# A nanobody against holo-[acyl-carrier-protein] synthase

The target is bacterial holo-[acyl-carrier-protein] synthase: MAVIGVGIDVCDLDRFAASMERTPGLRDRLFTPAEAARPLASLAARFAAKEALAKALGAPAGLAWHDAEVFSEESGRPRFDLRGTVRARADQLGVVHVHVSLSHDAGIASAVVVLES

The starting nanobody, numbered sequentially along its chain, is: QVQLQESGGGLVQAGGSLRLSCAVSGITFEYAIMYWYRQAPGKQRELVAIIFLFGSTQYADSAKGRFTISRDNTKNTVYLQMDNLKPEDTAVYYCNASDDVDVYWGQGTQVTVSS

Folding the sequences together gives this model.
Amino acid sequence: MAVIGVGIDVCDLDRFAASMERTPGLRDRLFTPAEAARPLASLAARFAAKEALAKALGAPAGLAWHDAEVFSEESGRPRFDLRGTVRARADQLGVVHVHVSLSHDAGIASAVVVLES
Amino acid sequence: QVQLQESGGGLVQAGGSLRLSCAVSGITFEYAIMYWYRQAPGKQRELVAIIFLFGSTQYADSAKGRFTISRDNTKNTVYLQMDNLKPEDTAVYYCNASDDVDVYWGQGTQVTVSS
Repeated sequence: MAVIGVGIDVCDLDRFAASMERTPGLRDRLFTPAEAARPLASLAARFAAKEALAKALGAPAGLAWHDAEVFSEESGRPRFDLRGTVRARADQLGVVHVHVSLSHDAGIASAVVVLES
Repeated sequence: QVQLQESGGGLVQAGGSLRLSCAVSGITFEYAIMYWYRQAPGKQRELVAIIFLFGSTQYADSAKGRFTISRDNTKNTVYLQMDNLKPEDTAVYYCNASDDVDVYWGQGTQVTVSS
């Protein structure tokens, strides 16, 4: 078992909010319906998670935002559900385990993703 | 109709600079991750730089410290500033956009760096 990839991303909450306001429909394009109802800071952290995942996968073109859904376990722990284009890339790289951690504080949302075989 | 139009290529001496531009139309630019790739004669197309929706960037090792990708969402344009150019940077440079619908390519712009 080995680390296949690591990704980190940070997202400024004010900039994220401005982008959501400026571009109607962006929320629905980035997030599944299950994700989209969450508060702004939570959405920013989930977006950072999706970008961190893309980086960990080598940032190939063609990954669909909805193919990487972030959900919370009963404990509140974030997890990815990977499907479609993202699942295919993860399988290509031999990814067996996906680890994610989210945080937001001081106007910043952040995420780290570790991919493991 | 989606169009990606690169410009700014040309002939430059080693050590010089060029700025590439890629104007994008036919998609909502804010939804797209933007890429620069390059392909030298006889070589596979390789990634140069990426800029994500909100400005996070990544670079190929060969580009780090010399090239800077940026985007201007008000002009639907992505840029590649290339400094301290070397003959090995000679290639056709391609703009690429990836949104949640599809992947789109430009036709490329030639960069030639003379020694």

All structures here are computed, and every statement about binding rests on a prediction for the interface, not on a measurement.

## Side chains at the binding surface

The first design applies I33S to the starting nanobody, which serves as the initial template. Ile33, in CDR1, packs against Trp65 of the target. The mutation is predicted to be strongly deleterious, and no reliable binding pose emerges. Serine is small and polar, so it probably cannot cover the indole ring as the branched hydrocarbon of isoleucine does.

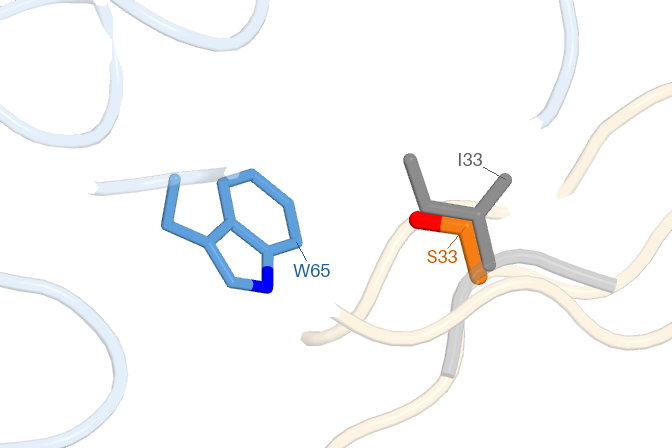
I33S beside target Trp65, with the old side chain in gray, the new one in orange and the target in blue. These views use one predicted model apiece and draw its polar contacts as dashes; some don't hold up in repeat predictions, and the text doesn't count them.

Y35V alters a CDR1 tyrosine that hydrogen bonds to the backbone of target Ala59, Pro60 and Ala61 and rests against the last two. This design scores below the template, with its placement on the target uncertain. Valine has neither the reach nor the hydroxyl group of tyrosine, which likely leaves this target loop without a partner.

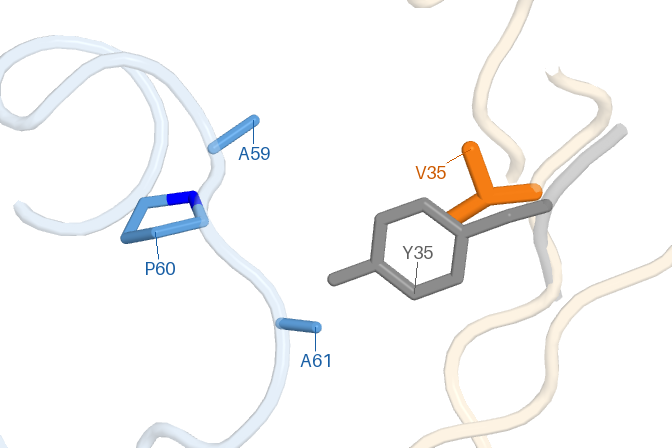
Y35V with target Ala59, Pro60 and Ala61.

In CDR3, D100Y replaces an aspartate that lies against target Arg29 and forms a salt bridge with it. The predicted effect is severely deleterious, and the complex cannot be modelled with confidence. Loss of the charge may contribute, as may the difficulty of fitting a large ring where a short side chain sat.

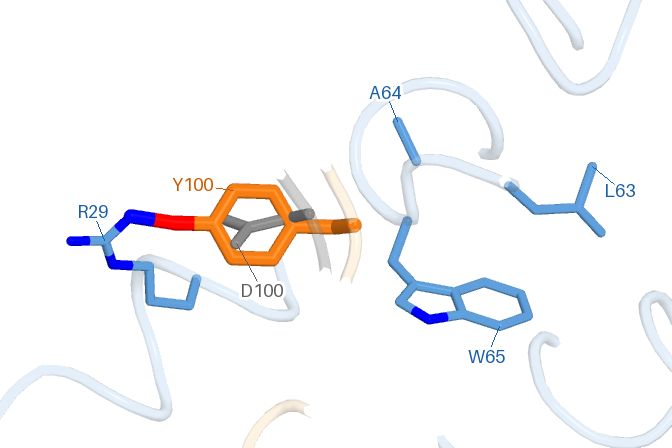
D100Y with target Arg29, Leu63, Ala64 and Trp65.

F54W enlarges a CDR2 residue that packs among target Cys11, Phe16, Ser19, Leu26 and Phe47. The design scores far below the template and has no dependable pose. This largely hydrophobic pocket accommodates a single ring, but the fused rings of tryptophan may be too bulky for it.

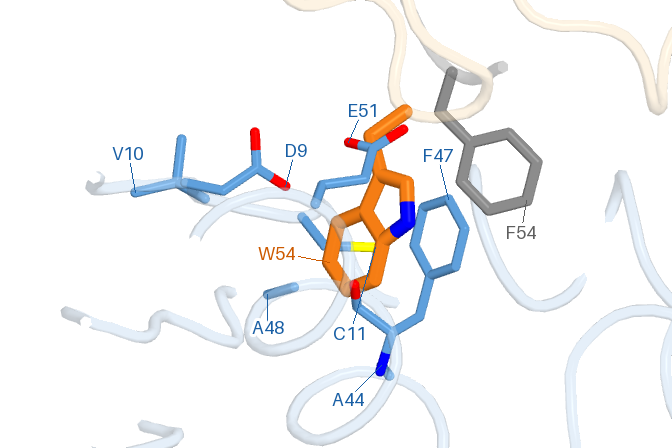
F54W laid onto the template's pose, with target residues including Asp9, Cys11, Phe47 and Glu51.

## Around target Arg29

V101P changes a CDR3 valine that only grazes target Arg29. It is predicted to be beneficial, and this design becomes the template. Proline makes just as little contact, but its neighbor Asp100 rearranges. That aspartate gives up its salt bridge, hydrogen bonds to target Arg29 through its own backbone, packs on target Ala64 and bonds to the backbone of target Trp65. Because proline restricts backbone rotation, it may hold CDR3 in a shape that favors these contacts.

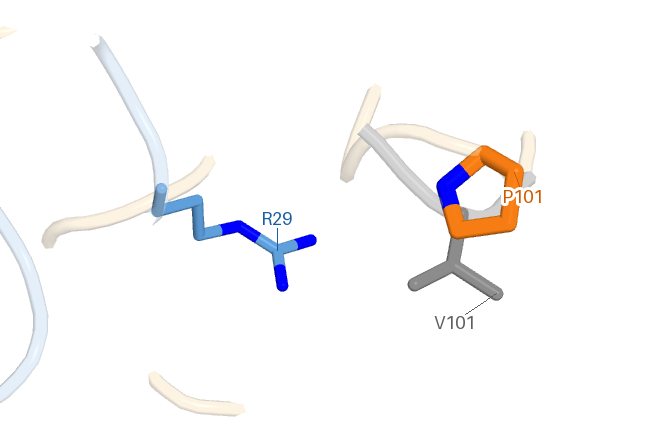
V101P beside target Arg29.

F29D places a charge in CDR1, where the binder's Phe29 has no consistent contact with the target. The design falls far below the template, and no convincing pose is found. Interface contacts do not account for this. One possibility is that the phenylalanine supports the present conformation of CDR1.

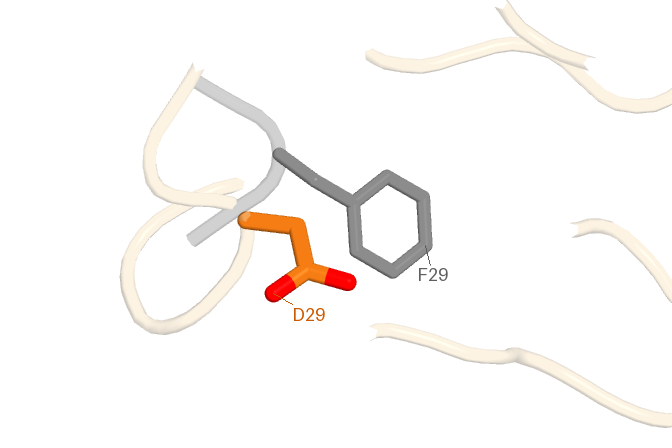
F29D, with no target residue near enough to be shown.

D99Y exchanges a CDR3 aspartate that forms a salt bridge with target Arg29. The design scores above the template and replaces it, so Pro101 and Tyr99 are both carried forward. The tyrosine packs against the same arginine. An aromatic ring can lie along the aliphatic stem or flat guanidinium group of arginine, and this may be worth more than an ion pair competing with water.

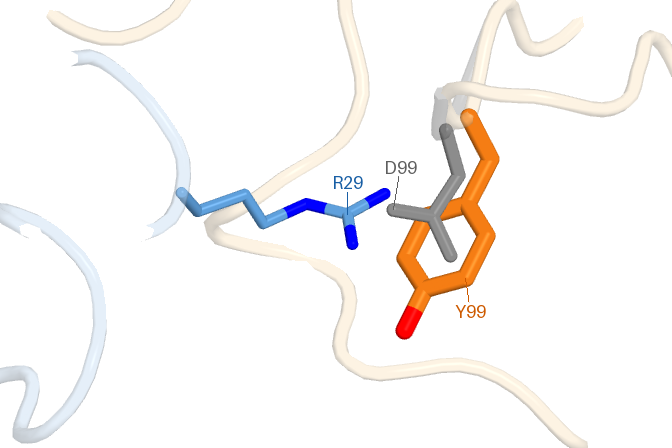
D99Y beside target Arg29.

D100Q lengthens and neutralizes the adjacent residue. In the template, Asp100 packs on target Ala64 and Trp65, bonds to the Trp65 backbone, and uses its own backbone to bond to target Arg29. The mutation is predicted to be strongly deleterious. Yet glutamine keeps these contacts, adding packing on target Leu63 and a bond to the Ala64 backbone, while binder Tyr31 gains a bond to the backbone of target Leu26. The contacts do not explain the decline. Together with D100Y, it suggests that this position needs the short length or the charge of aspartate.

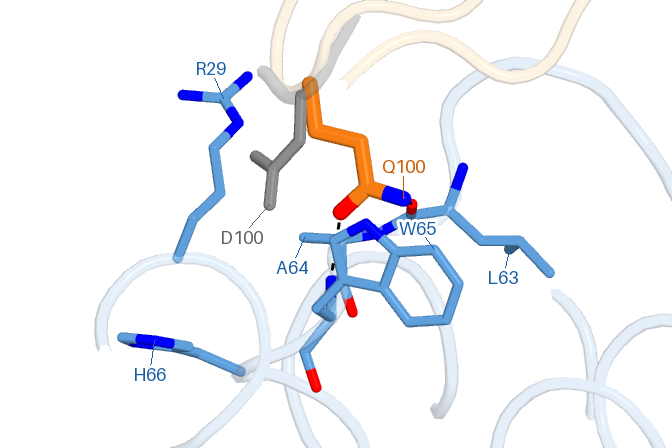
D100Q with target Arg29, Leu63, Ala64, Trp65 and His66.

## CDR1 and the target loop around Ala61

A32V adds two methyl groups to a CDR1 residue that makes no lasting target contact. The design scores well below the template. Valine makes no lasting contact either, so the cause is not visible at the interface. A branched side chain might crowd the nanobody's own loop, between the contact residues Tyr31 and Ile33.

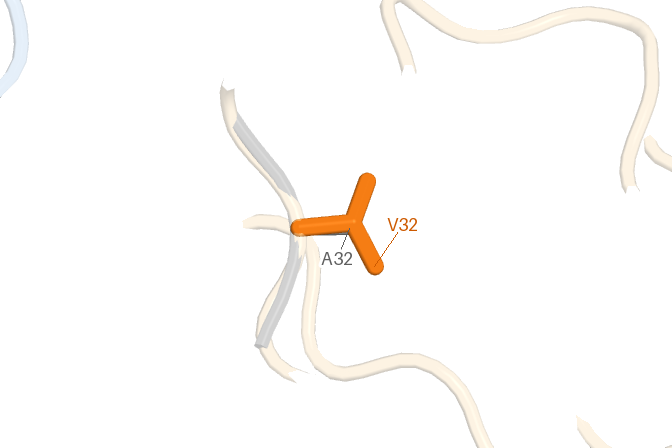
A32V, which has no target residue close enough to draw.

Y35W returns to the tyrosine that bonds to the backbone of target Ala59 through Ala61 and packs on Pro60 and Ala61. The prediction is strongly deleterious, with no trustworthy pose. Tryptophan is aromatic and can donate a hydrogen bond, but it is wider and presents its donor at a different position. Since both a smaller and a larger residue score below tyrosine, the loop appears to require a particular reach and geometry.

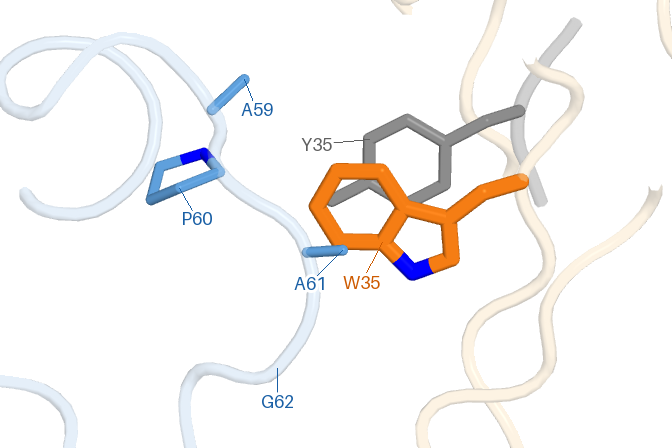
Y35W with target Ala59, Pro60, Ala61 and Gly62.

N96F puts a ring at the base of CDR3, where Asn96 only brushes target Ala61. This design scores far below the template, and its binding mode is unresolved. The light contact of asparagine need not imply spare room: phenylalanine may crowd the target loop or nearby binder side chains.

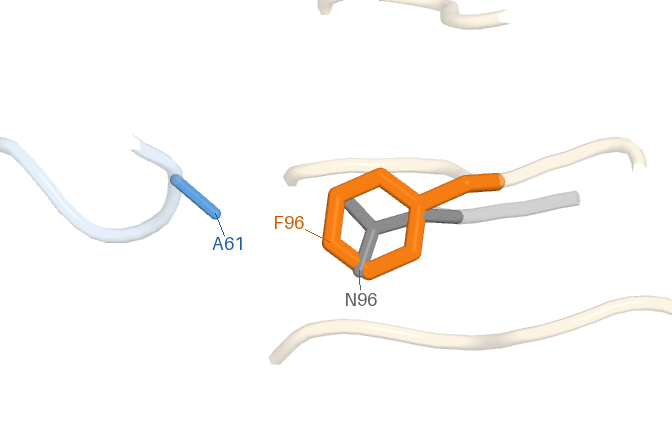
N96F beside target Ala61.

Y31R/Y35F/S98D changes three contact residues together. Binder Tyr31 packs on target Thr23, Leu26 and Arg29 and bonds to the Pro24 backbone. Binder Tyr35 bonds to and packs on the target loop from Ala59 to Ala61, while Ser98 touches target Ala61 and bonds to the Gly62 backbone. The combination is predicted to be highly deleterious and yields no credible pose. It brings a positive charge near target Arg29 and removes two hydroxyl groups that bonded to that loop. Any of these changes could be costly, and their effects cannot be separated.

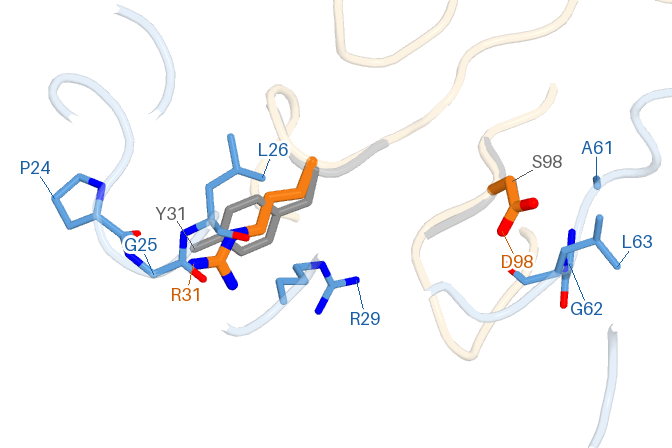
Y31R and S98D laid onto the template's pose, with target residues including Pro24, Leu26, Arg29, Ala61 and Gly62.

V103T swaps a methyl group for a hydroxyl in a CDR3 residue that packs on target Ala61. Despite the similar shape, the design scores far below the template. Threonine still touches Ala61, but binder Tyr35 loses its packing on target Pro60. A polar group is probably a poor partner for the alanine methyl, although these modest contact changes do not fully explain so large an effect.

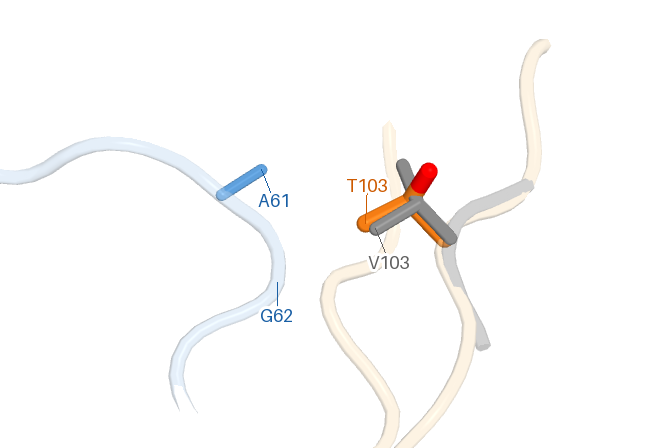
V103T with target Ala61 and Gly62.

## CDR2 and the surface around target Phe47

F29D/L53P/F54L combines one CDR1 mutation with two in CDR2. In the template, binder Phe29 has no consistent target contact, Leu53 packs on target Phe47 and Trp65, and Phe54 lies against target Phe16, Ser19, Leu26 and Phe47. The combination is predicted to be beneficial, and all three mutations enter the template.

The new contacts show a reorganized interface. Binder Asp29 packs on target Leu26 and forms a salt bridge with target Arg29. Pro53 retains the contact with target Phe47, and its backbone bonds to target Arg15. Leu54 now packs on target Asp9, Cys11, Phe47, Ala48 and Glu51, with a backbone hydrogen bond to Glu51. Binder Tyr31 leaves its packing on target Thr23 and Arg29 and reaches Phe16, while both it and binder Glu30 bond to target Ser19. Binder Tyr35 loses its packing on target Pro60.

Tyr31 thus seems to occupy part of the space that Phe54 vacates. F29D alone was predicted to be strongly deleterious, so the CDR2 changes may permit an arrangement in which the aspartate becomes useful. No single mutation can be credited with the gain.

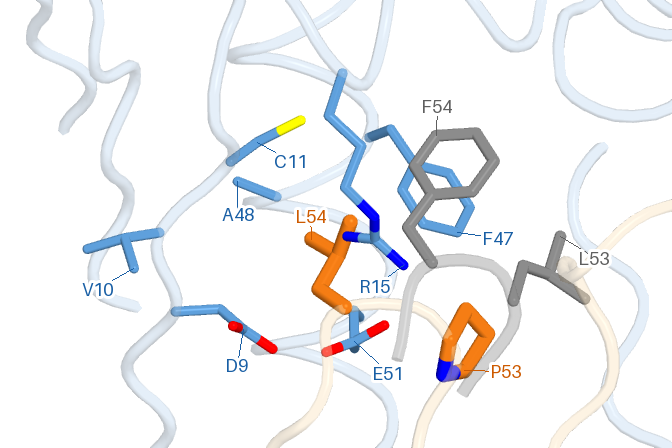
F54L and L53P with target residues including Asp9, Cys11, Arg15, Phe47, Ala48 and Glu51.

P53R replaces the proline that packs on target Phe47 and bonds through its backbone to target Arg15. The design scores far below the template and lacks a well-defined pose. Both leucine and proline offer a nonpolar surface to Phe47, whereas a long, charged arginine probably fits poorly there and may also loosen the CDR2 turn.

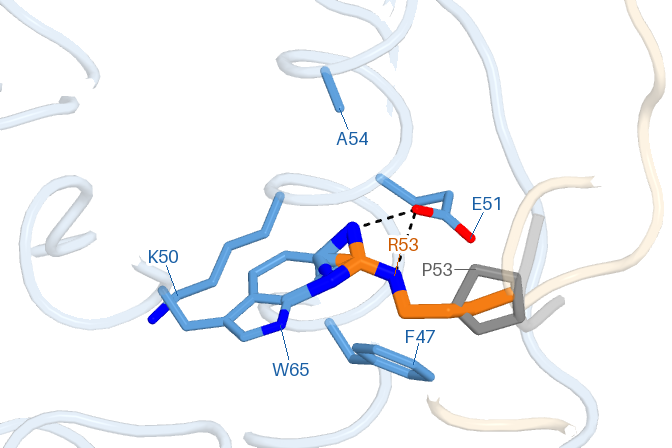
P53R with target Phe47, Lys50, Glu51, Ala54 and Trp65.

F52W/L54R/Y99G spans CDR2 and CDR3. Binder Phe52 packs on target Glu51, Lys55 and Ala59, Leu54 fills the site lined by target Asp9, Cys11, Phe47, Ala48 and Glu51, and Tyr99 lies against target Arg29. Together the mutations are predicted to be strongly deleterious.

Binder Trp52 packs on target Ala54, Lys55 and Ala59. Binder Arg54 touches target Cys11 and Arg15, bringing two positive charges close together, and Gly99 forms backbone bonds with target Leu63 and Trp65. Binder Tyr35 regains target Pro60, and Tyr37 reaches target Ala61. However, binder Asp29 loses its contacts with target Leu26 and Arg29, and the backbone bond of Tyr31 shifts from target Arg29 to Trp65. Charge repulsion and the lost contacts around Arg29 plausibly outweigh the gains, though no one mutation is isolated as the cause.

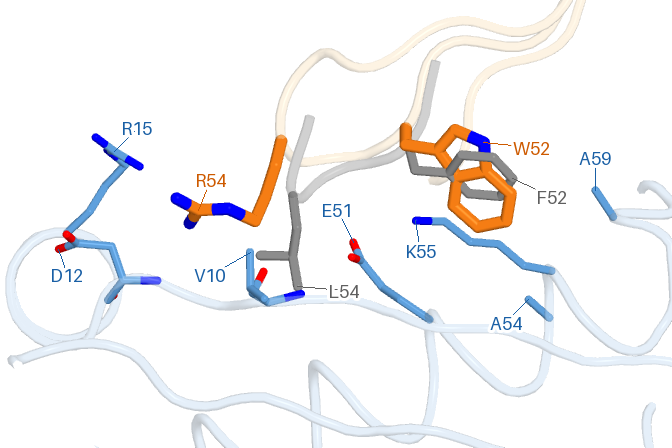
L54R and F52W with target residues including Arg15, Glu51, Ala54, Lys55 and Ala59.

## The interface as a whole

The best design carries F29D/L53P/F54L/D99Y/V101P. It scores far above the starting nanobody, and its interface is predicted with confidence.

Its sequence is: QVQLQESGGGLVQAGGSLRLSCAVSGITDEYAIMYWYRQAPGKQRELVAIIFPLGSTQYADSAKGRFTISRDNTKNTVYLQMDNLKPEDTAVYYCNASYDPDVYWGQGTQVTVSS

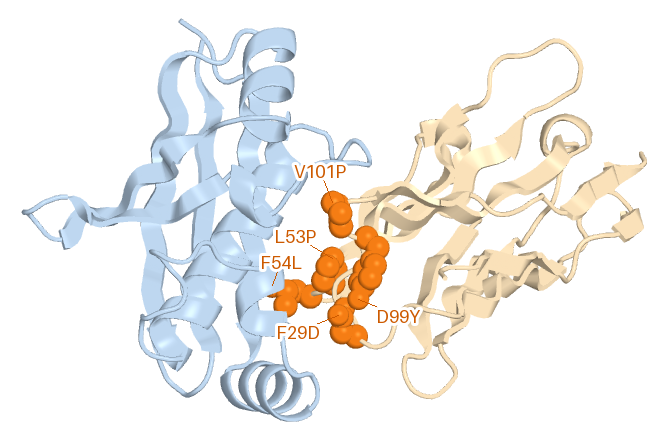
The whole final complex, with the target in pale blue, the binder in pale orange and side chains that differ from the start as orange spheres.

The predictions favor closely fitted nonpolar side chains on the target's hydrophobic surfaces. Binder Ile33 covers target Trp65, Val103 meets target Ala61, and Phe52 lies along target Glu51, Lys55 and Ala59. Compact Pro53 and Leu54 flank target Phe47, while binder Tyr31 packs among target Phe16, Leu26, Leu30 and Phe47.

Polar contacts appear to need precise reach. The favored partners for the backbone of the target's loop and adjoining Trp65 are tyrosine at binder position 35, serine at 98 and aspartate at 100, the last probably positioned by Pro101. Target Arg29 is best served by an aromatic ring at binder position 99 and, in company with the two CDR2 mutations, an aspartate at 29.

The predictions argue against added bulk at binder positions 32, 35, 54, 96 and 100, and against polar replacements at 33 and 103. Arginine is disfavored at 53 and suspect at 31 and 54, where it appears only in combinations. Extra contacts alone do not ensure a better prediction, and a mutation that is disfavored by itself may be accommodated when a neighboring loop changes with it.